# Swapping residues in a nanobody against a DUF1488 domain protein

Target, a DUF1488 domain-containing protein from Methylobacteriaceae: MSETIQDDFARYTFTVYPPPVPGLPWLSVCIGPDGYVLDSEAFATQAEAMTVTQKAQEVLLASIVRKCRRPADALMH
Starting binder, a nanobody: QVQLVESGGGLVQVGGSLRLSCVVSGSNVELILIGWYRQAPGKRREMVADIYMNGDANYAGSVKGRFTISRDNAKKTSYLQMNNVKPEDTGVYYCRLEFLRDYWGQGTQVTVSS

Folding the sequences together gives this model.
């Protein structure tokens, strides 16, 4: 992963919060680069929260990574 | 709240073309991954195409070369251009926006007739 991609990804914050009291759900929150909540969702279990959060991180990373990042293509001018 | 509205469905002849639109509304929403799914009667809902925020697109094998997904970030809209349609393309087409939450539109009917 290049430093530019890693820097762009690091602007997003993912946090999984445990329930504040038993019986309440787990909460996953993504904060975007502007400091506001981009998305959040409640889950019945820690495992579900972690799995969905990991998938969301992969989706975000794929959305930032440029397929065919090609210094050679840029030089073909 | 986030809302997805599909449009552009209808009747189309075999070999014809149709363009579907999905408009995403709601405050503070980014279209990280937006896609199109379809469901024919008696079948499971299946992925047709999706497109990432960076413009990378993926297609189901059955539509590759015939359908093109695109997006207009300023309008928060995704398009599905359907060319050379076949009877097998008949179904209800749904757009989907996924990240932590999973949002679906209500769907638009596409019917391919000979």
């Amino acid at each position: 992963m290049s430093e530019t991609i890693q820097d762009d990804f690091a602007r997003y914050t993912f946090t999984v919060y445990p329930p504040p009291v038993p019986g309440l759900p787990w909460l996953s929150v993504c904060i975007g680069p502007d400091g506001y909540v981009l998305d959040s969702e409640a889950f019945a279990t820690q495992a579900e929260a972690m799995t969905v959060t990991q998938k969301a991180q992969e989706v975000l990373l794929a959305s930032i990574v440029r397929k065919c990042r090609r210094p050679a293509d840029a030089l073909m001018h | 709240q986030v809302q997805l509205v599909e449009s552009g469905g209808g009747l189309v002849q075999v070999g014809g073309s149709l363009r579907l639109s999905c408009v995403v509304s709601g405050s503070n929403v980014e279209l990280i991954l937006i896609g199109w799914y379809r469901q024919a009667p008696g079948k499971r809902r299946e992925m047709v195409a999706d497109i990432y925020m960076n413009g990378d697109a993926n297609y189901a094998g059955s539509v590759k070369g015939r359908f093109t997904i695109s997006r207009d970030n300023a309008k928060k809209t995704s398009y599905l251009q359907m060319n050379n349609v076949k009877p097998e393309d008949t179904g209800v087409y749904y757009c989907r926006l996924e990240f932590l939450r999973d949002y679906w539109g209500q769907g638009t009917q596409v019917t391919v007739s000979s």

Residues are numbered sequentially along each chain. The structures and the verdicts here are computed, not measured in any binding experiment.

The site combines target strands, carrying F14, C30, L38 and D39, with a helix carrying A56, V59, L60, S63 and K67. In the starting pose, the binder's CDR3 does much of the work: F99 sits among F14, C30, L38, A56 and L60, while L100 lies against S28, V29, C30 and A56, and its backbone H-bonds to D39. CDR1 and CDR2 cover the helix. Each step tests swaps on the best design so far, the incumbent.

1. What happens when two CDR2 residues change together, Y52W and A57T? The double variant is less likely to bind, by the model, and the incumbent stays. Binder Y52 touches target V59, A62 and S63; W52 touches L60 and S63. T57 only grazes R70. The pose shifts, and CDR1 loses its hold on V59 and L60, which may matter more than the small gains.

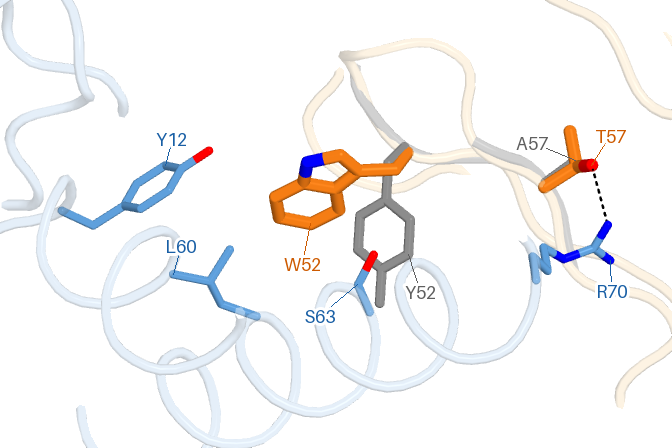
Y52W and A57T with the old binder laid onto the new pose, near target Y12, L60, S63 and R70; old side chains are gray, new ones orange and target residues blue. Dashes in these pictures mark polar contacts in a single prediction; a bond that most other predictions lack is treated as absent in the text.

2. Can the interface take four swaps at once: I32Y in CDR1, Y52M in CDR2, and F99K and L100S in CDR3? Predicted affinity falls sharply, so none is kept. The model finds no pose it trusts, leaving no new contacts to read. F99 and L100 had been resting on target C30 and A56, among others; a charged lysine and a polar serine probably suit such a greasy surface poorly. The four effects cannot be separated.

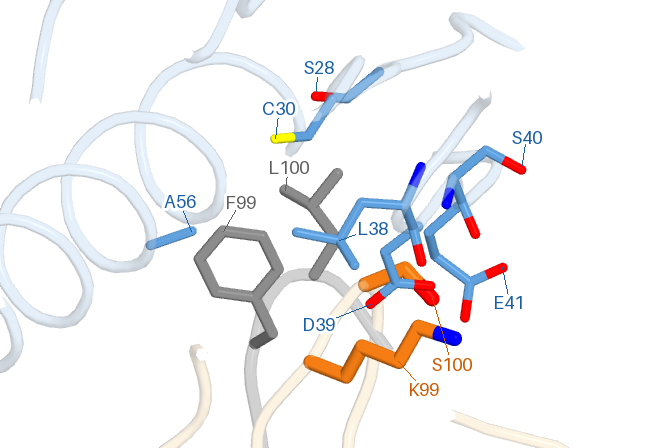
F99K and L100S, with the variant laid onto the earlier design's pose, near target C30, L38, D39 and A56.

3. How does CDR2 respond to a single swap, N54L? The variant is far less likely to bind, by the model, and N54 remains. The asparagine's side chain H-bonds to the backbone of target A62 and V65. L54 instead lies along S63, I64, R66 and K67, while the binder's D56 moves from K67 to a salt bridge with R66. Leucine's side chain cannot form H-bonds, which is a likely part of the cost.

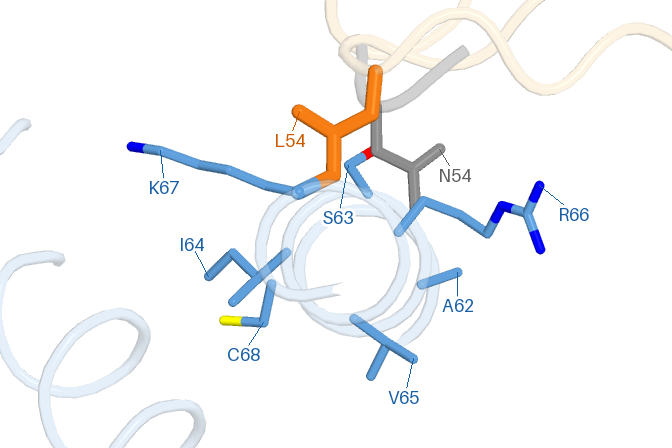
N54L near target A62, S63, V65, R66 and K67.

4. What if Y52W is paired with a different CDR2 swap, N58Y? Predicted affinity drops steeply, and the incumbent is unchanged. W52 keeps target V59, A62 and S63 and adds R66, which Y58 also reaches. Against that, I32 leaves V59, and N54 loses its H-bonds to A62 and S63. These contacts do not clearly explain so large a fall.

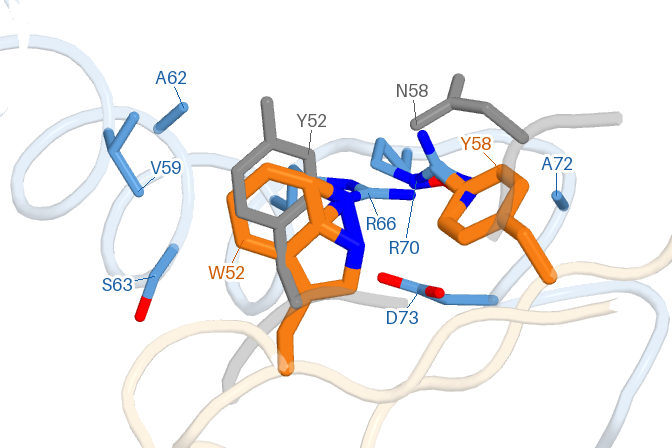
Y52W and N58Y near target V59, A62, S63 and R66.

5. Does it matter if CDR2 gives up a negative charge through D56T? Barely: predicted affinity is about the same, and the swap is not adopted. D56 rests on target K67, whereas T56 has no steady partner. In this pose, that one contact seems to be worth little.

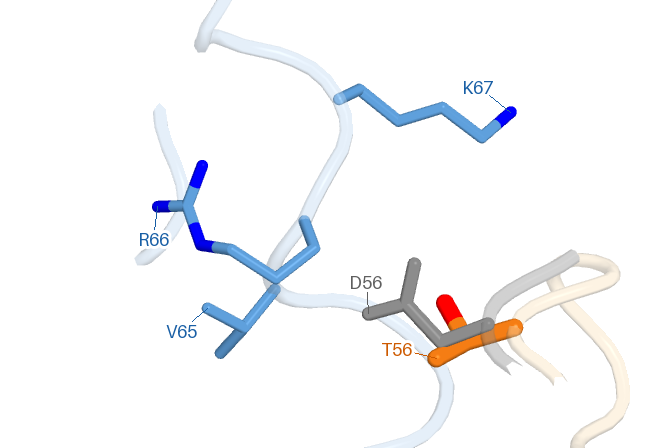
D56T near target V65, R66 and K67.

6. Would a larger, aromatic residue serve at the CDR3 tip, as in L100F? By the model, this variant is less likely to bind, and L100 stays. F100 actually touches more of the target, adding F14, S40, E41, V52 and T53. Meanwhile Y52 loses V59, F99 loses L60 and N54 loses its H-bond to A62. The bulkier ring may be crowding its neighbors out of place.

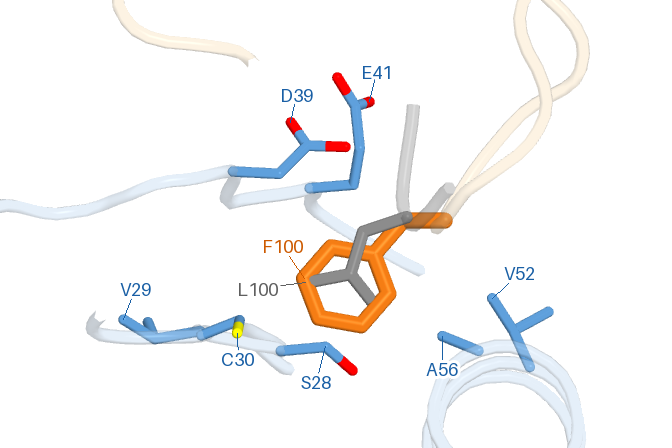
L100F near target S28, V29, C30, D39, V52 and A56.

7. And Y52W entirely on its own? Predicted affinity increases, so W52 is carried forward in a new incumbent. It keeps target V59, A62 and S63 and adds R66. N54 also moves onto R66, giving up H-bonds to A62 and S63, and D56 forms salt bridges with R66 and R69. Tryptophan's broader aromatic surface probably helps. Since the same swap fared worse alongside T57 or Y58, those companions look unhelpful in that setting.

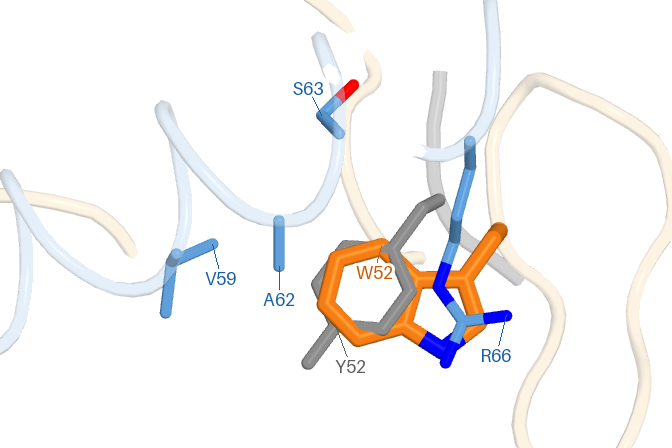
Y52W near target V59, A62, S63 and R66.

8. With W52 in place, what do N58Y in CDR2 and R101N in CDR3 do together? The pair is far less likely to bind, by the model, and is dropped. N58 had no steady partner, but R101 formed a salt bridge with target E41 and H-bonds to D39 and S40. No reliable pose emerges for the variant. Uncharged asparagine cannot replace the salt bridge, though whether that or Y58 causes the trouble remains open.

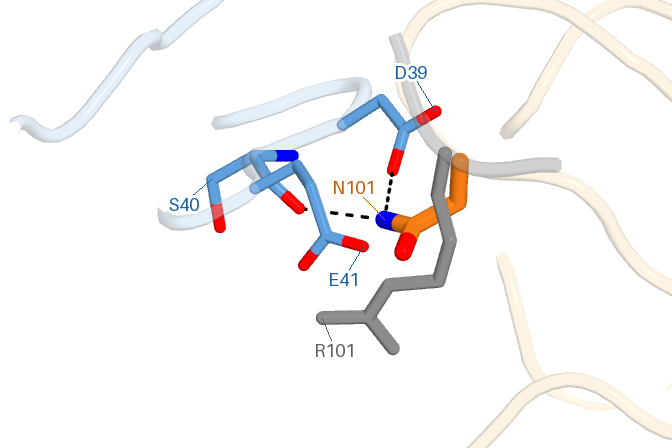
R101N near target D39, S40 and E41.

9. Can CDR3 accept F99R next to L100F? Predicted affinity falls steeply, and both original residues stay. F99 had been nestled among target F14, C30, L38, A56 and L60, and the model cannot settle on a placement for its replacement. Arginine's charge is probably a poor match for those mostly nonpolar neighbors, although L100F, unfavorable alone, may contribute.

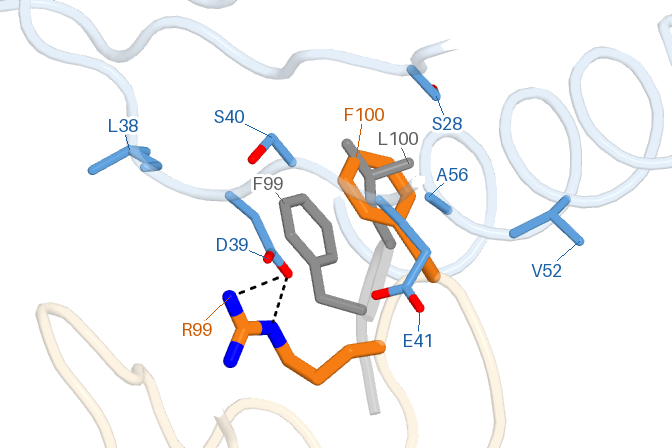
F99R and L100F near target L38, D39, E41, V52 and A56.

10. What about I32P in CDR1 combined with R101N in CDR3? This pair is more likely to bind, by the model, and both swaps join the incumbent. P32 touches target L60 and S63 as well as V59. N101 trades the salt bridge with E41 for an H-bond to it, and its backbone still H-bonds to D39. So asparagine's polar side chain can apparently serve here without a charge, but the pair does not show which swap brings the gain.

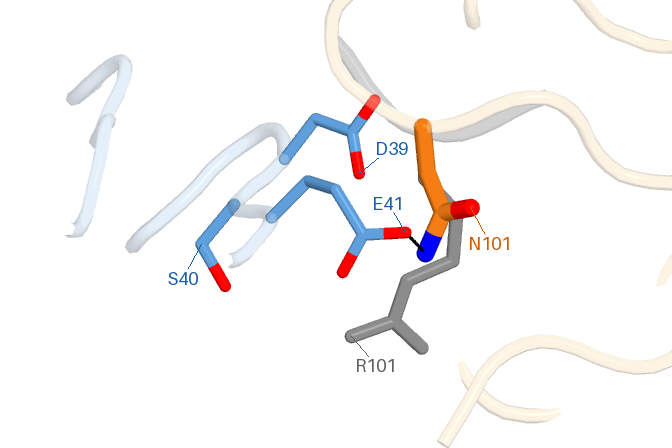
R101N near target D39, S40 and E41.

11. How does the new incumbent handle L31W in CDR1 with E98M, F99Y and L100V in CDR3? Predicted affinity drops sharply, and all four are rejected. No dependable pose remains to compare. Before the change, E98 formed a salt bridge with target K55, which uncharged methionine cannot do; that may be one loss among several. Nothing here isolates the modest-looking F99Y or L100V.

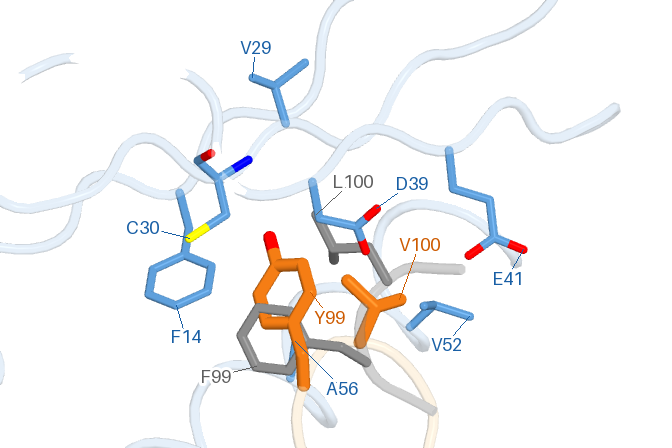
F99Y and L100V near target F14, C30, D39, V52 and A56.

12. Could CDR3 carry L100R together with Y103F? The variant is far less likely to bind, by the model, so L100 and Y103 remain. L100 had been lying against target V29, C30 and A56, and Y103 had been H-bonded to D39. The model offers no clear new arrangement. A positive charge placed among nonpolar residues is a plausible culprit, but the second swap clouds the reading.

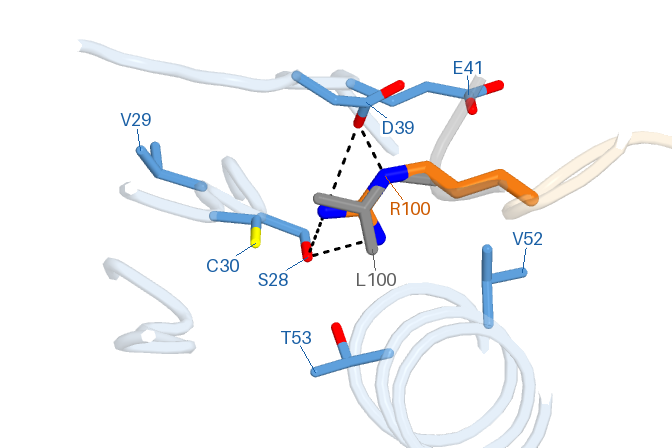
L100R near target S28, V29, C30, D39 and V52.

13. Is there room to trim both loops, with L31S in CDR1 and F99L in CDR3? Predicted affinity falls steeply, and neither swap is kept. S31 loses target L38 and D39. L99 holds V59 and L60, and its backbone H-bonds to D39, but it gives up F14, C30, L38 and A56 as the pose shifts. Leucine, smaller and without a ring, probably fills this pocket less well.

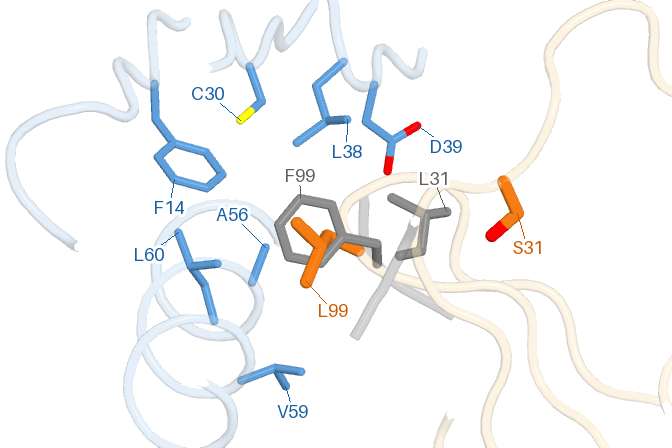
L31S and F99L near target F14, C30, L38, A56, V59 and L60.

14. What follows from W52Y in CDR2 plus F99M in CDR3? By the model, binding becomes far less likely, and the incumbent holds. Y52 keeps target A62 and S63 but loses V59 and R66. M99 is left with D39 alone, and new contacts elsewhere, such as E30 with Y12, do not make up for it. Losing aromatic surface at 99 is a likely factor, though position 52 changed too.

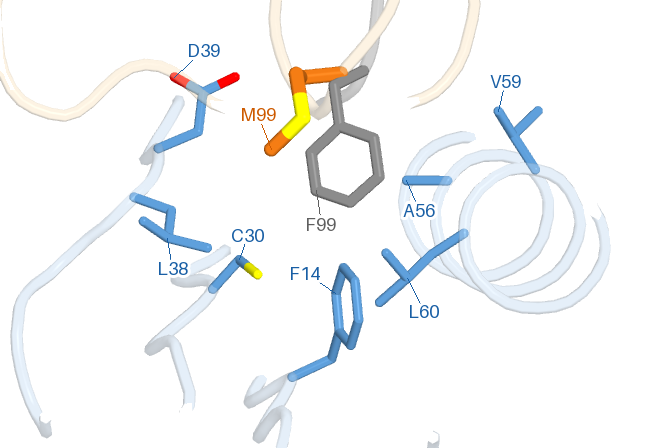
F99M near target F14, C30, L38, D39, A56 and L60.

15. Does a lysine work at the CDR3 tip, in L100K, with S27A alongside in CDR1? Predicted affinity declines sharply, and both swaps are discarded. S27 had no steady target contact, so attention turns to L100, which had been set against V29, C30 and A56. The model gives no trustworthy new pose, but lysine's charge probably sits badly there.

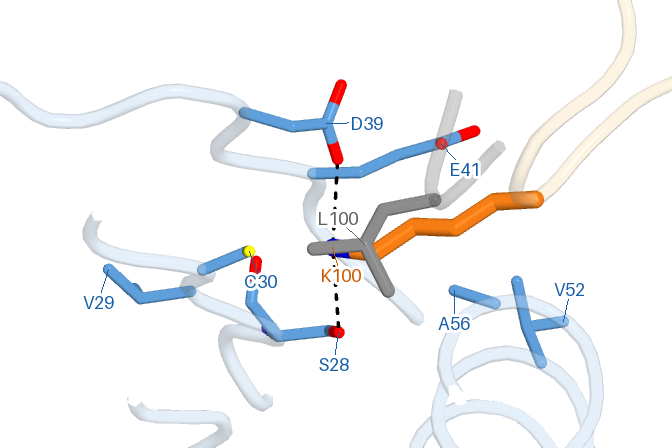
L100K near target S28, V29, C30, D39, V52 and A56.

16. What if W52T in CDR2 is joined by Y103H in CDR3? The variant is far less likely to bind, by the model, and is set aside. T52 keeps only target S63, losing V59, A62 and R66. H103 merely brushes D39, where Y103 had an H-bond, and D56 loses its salt bridge with R66. Threonine is probably too small to cover what tryptophan covered, but the two swaps remain entangled.

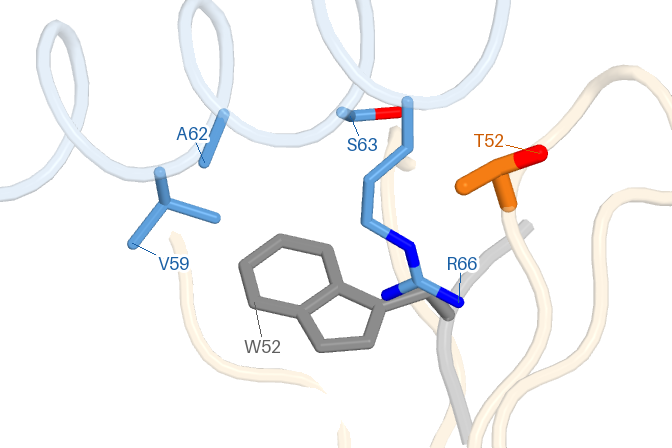
W52T near target V59, A62, S63 and R66.

17. Can polar positions be reshuffled, with N54D and D56N in CDR2 and F99Y and N101K in CDR3? Predicted affinity plunges, and all four are refused. D56 had been forming salt bridges with target R66 and R69, which neutral N56 cannot form. That may contribute, but the model reaches no firm pose and the swaps are not tested apart.

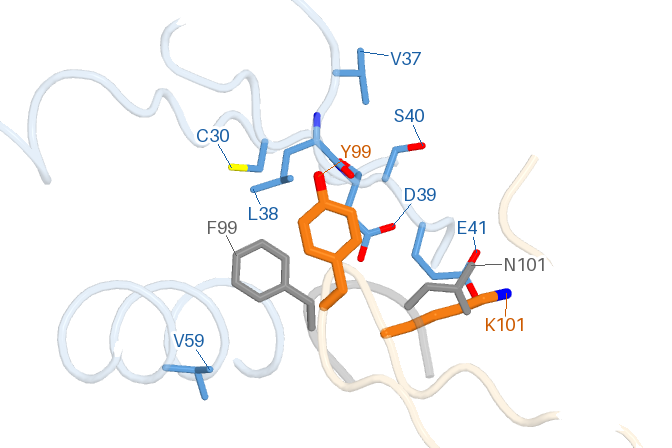
F99Y and N101K, with the variant laid onto the earlier design's pose, near target L38, D39, S40 and E41.

18. Finally, what do E30R in CDR1, M53Y and N58Y in CDR2, and L100I in CDR3 do as a group? The variant is more likely to bind, by the model, and all four swaps are carried forward. R30 forms a salt bridge with target D34, a sensible pairing of opposite charges. Y53 reaches L38, and Y58 reaches R66. I100 retains the backbone H-bond to D39 and touches F43 and V52 while leaving A56. The pose also shifts, bringing D50 into a salt bridge with R66, so no single swap can claim the gain.

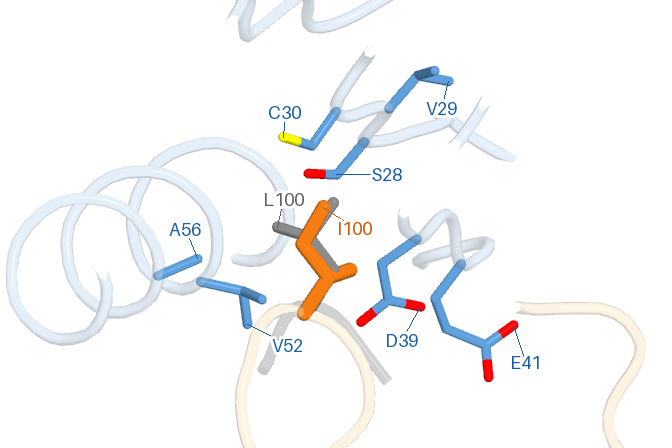
L100I near target S28, V29, C30, D39, V52 and A56.

That last variant is the overall best, and its predicted affinity is far above the starting design's. It carries E30R, I32P, Y52W, M53Y, N58Y, L100I and R101N.

Final binder: QVQLVESGGGLVQVGGSLRLSCVVSGSNVRLPLIGWYRQAPGKRREMVADIWYNGDAYYAGSVKGRFTISRDNAKKTSYLQMNNVKPEDTGVYYCRLEFINDYWGQGTQVTVSS

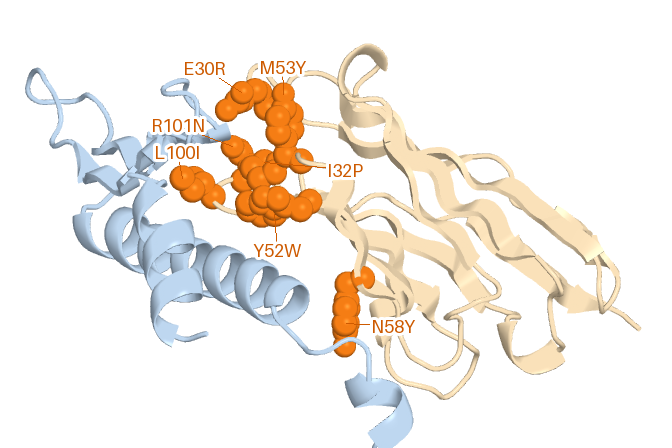
The whole final complex, with the target pale blue, the binder pale orange and the side chains that differ from the start shown as orange spheres.

What does this target want from a binder? The predictions favor a nonpolar CDR3 core. At 99, phenylalanine fits among target F14, C30, L38, A56 and L60; every replacement tried did far worse, though always alongside other swaps. At 100, leucine or isoleucine is favored. Phenylalanine alone is worse, and the variants with a charged or small polar residue there all fail badly.

At 52, tryptophan is the best-supported choice, because it improves the prediction by itself. Around it, acidic D50 and D56 can pair with the target's R66 and K67, although D56 mattered little in the starting pose. N54 is best not exchanged for leucine. At 101, asparagine can serve D39, S40 and E41, and a tyrosine at 103 can H-bond to the same acidic patch.

Other lessons are more tentative. R30, P32, Y53 and Y58 appear in the best design, but their separate effects are unknown, and Y58 was present in two earlier failures. The predictions advise against putting charge into the greasy pocket, shrinking the aromatic residues at 52 and 99, or assuming that more contacts mean stronger binding.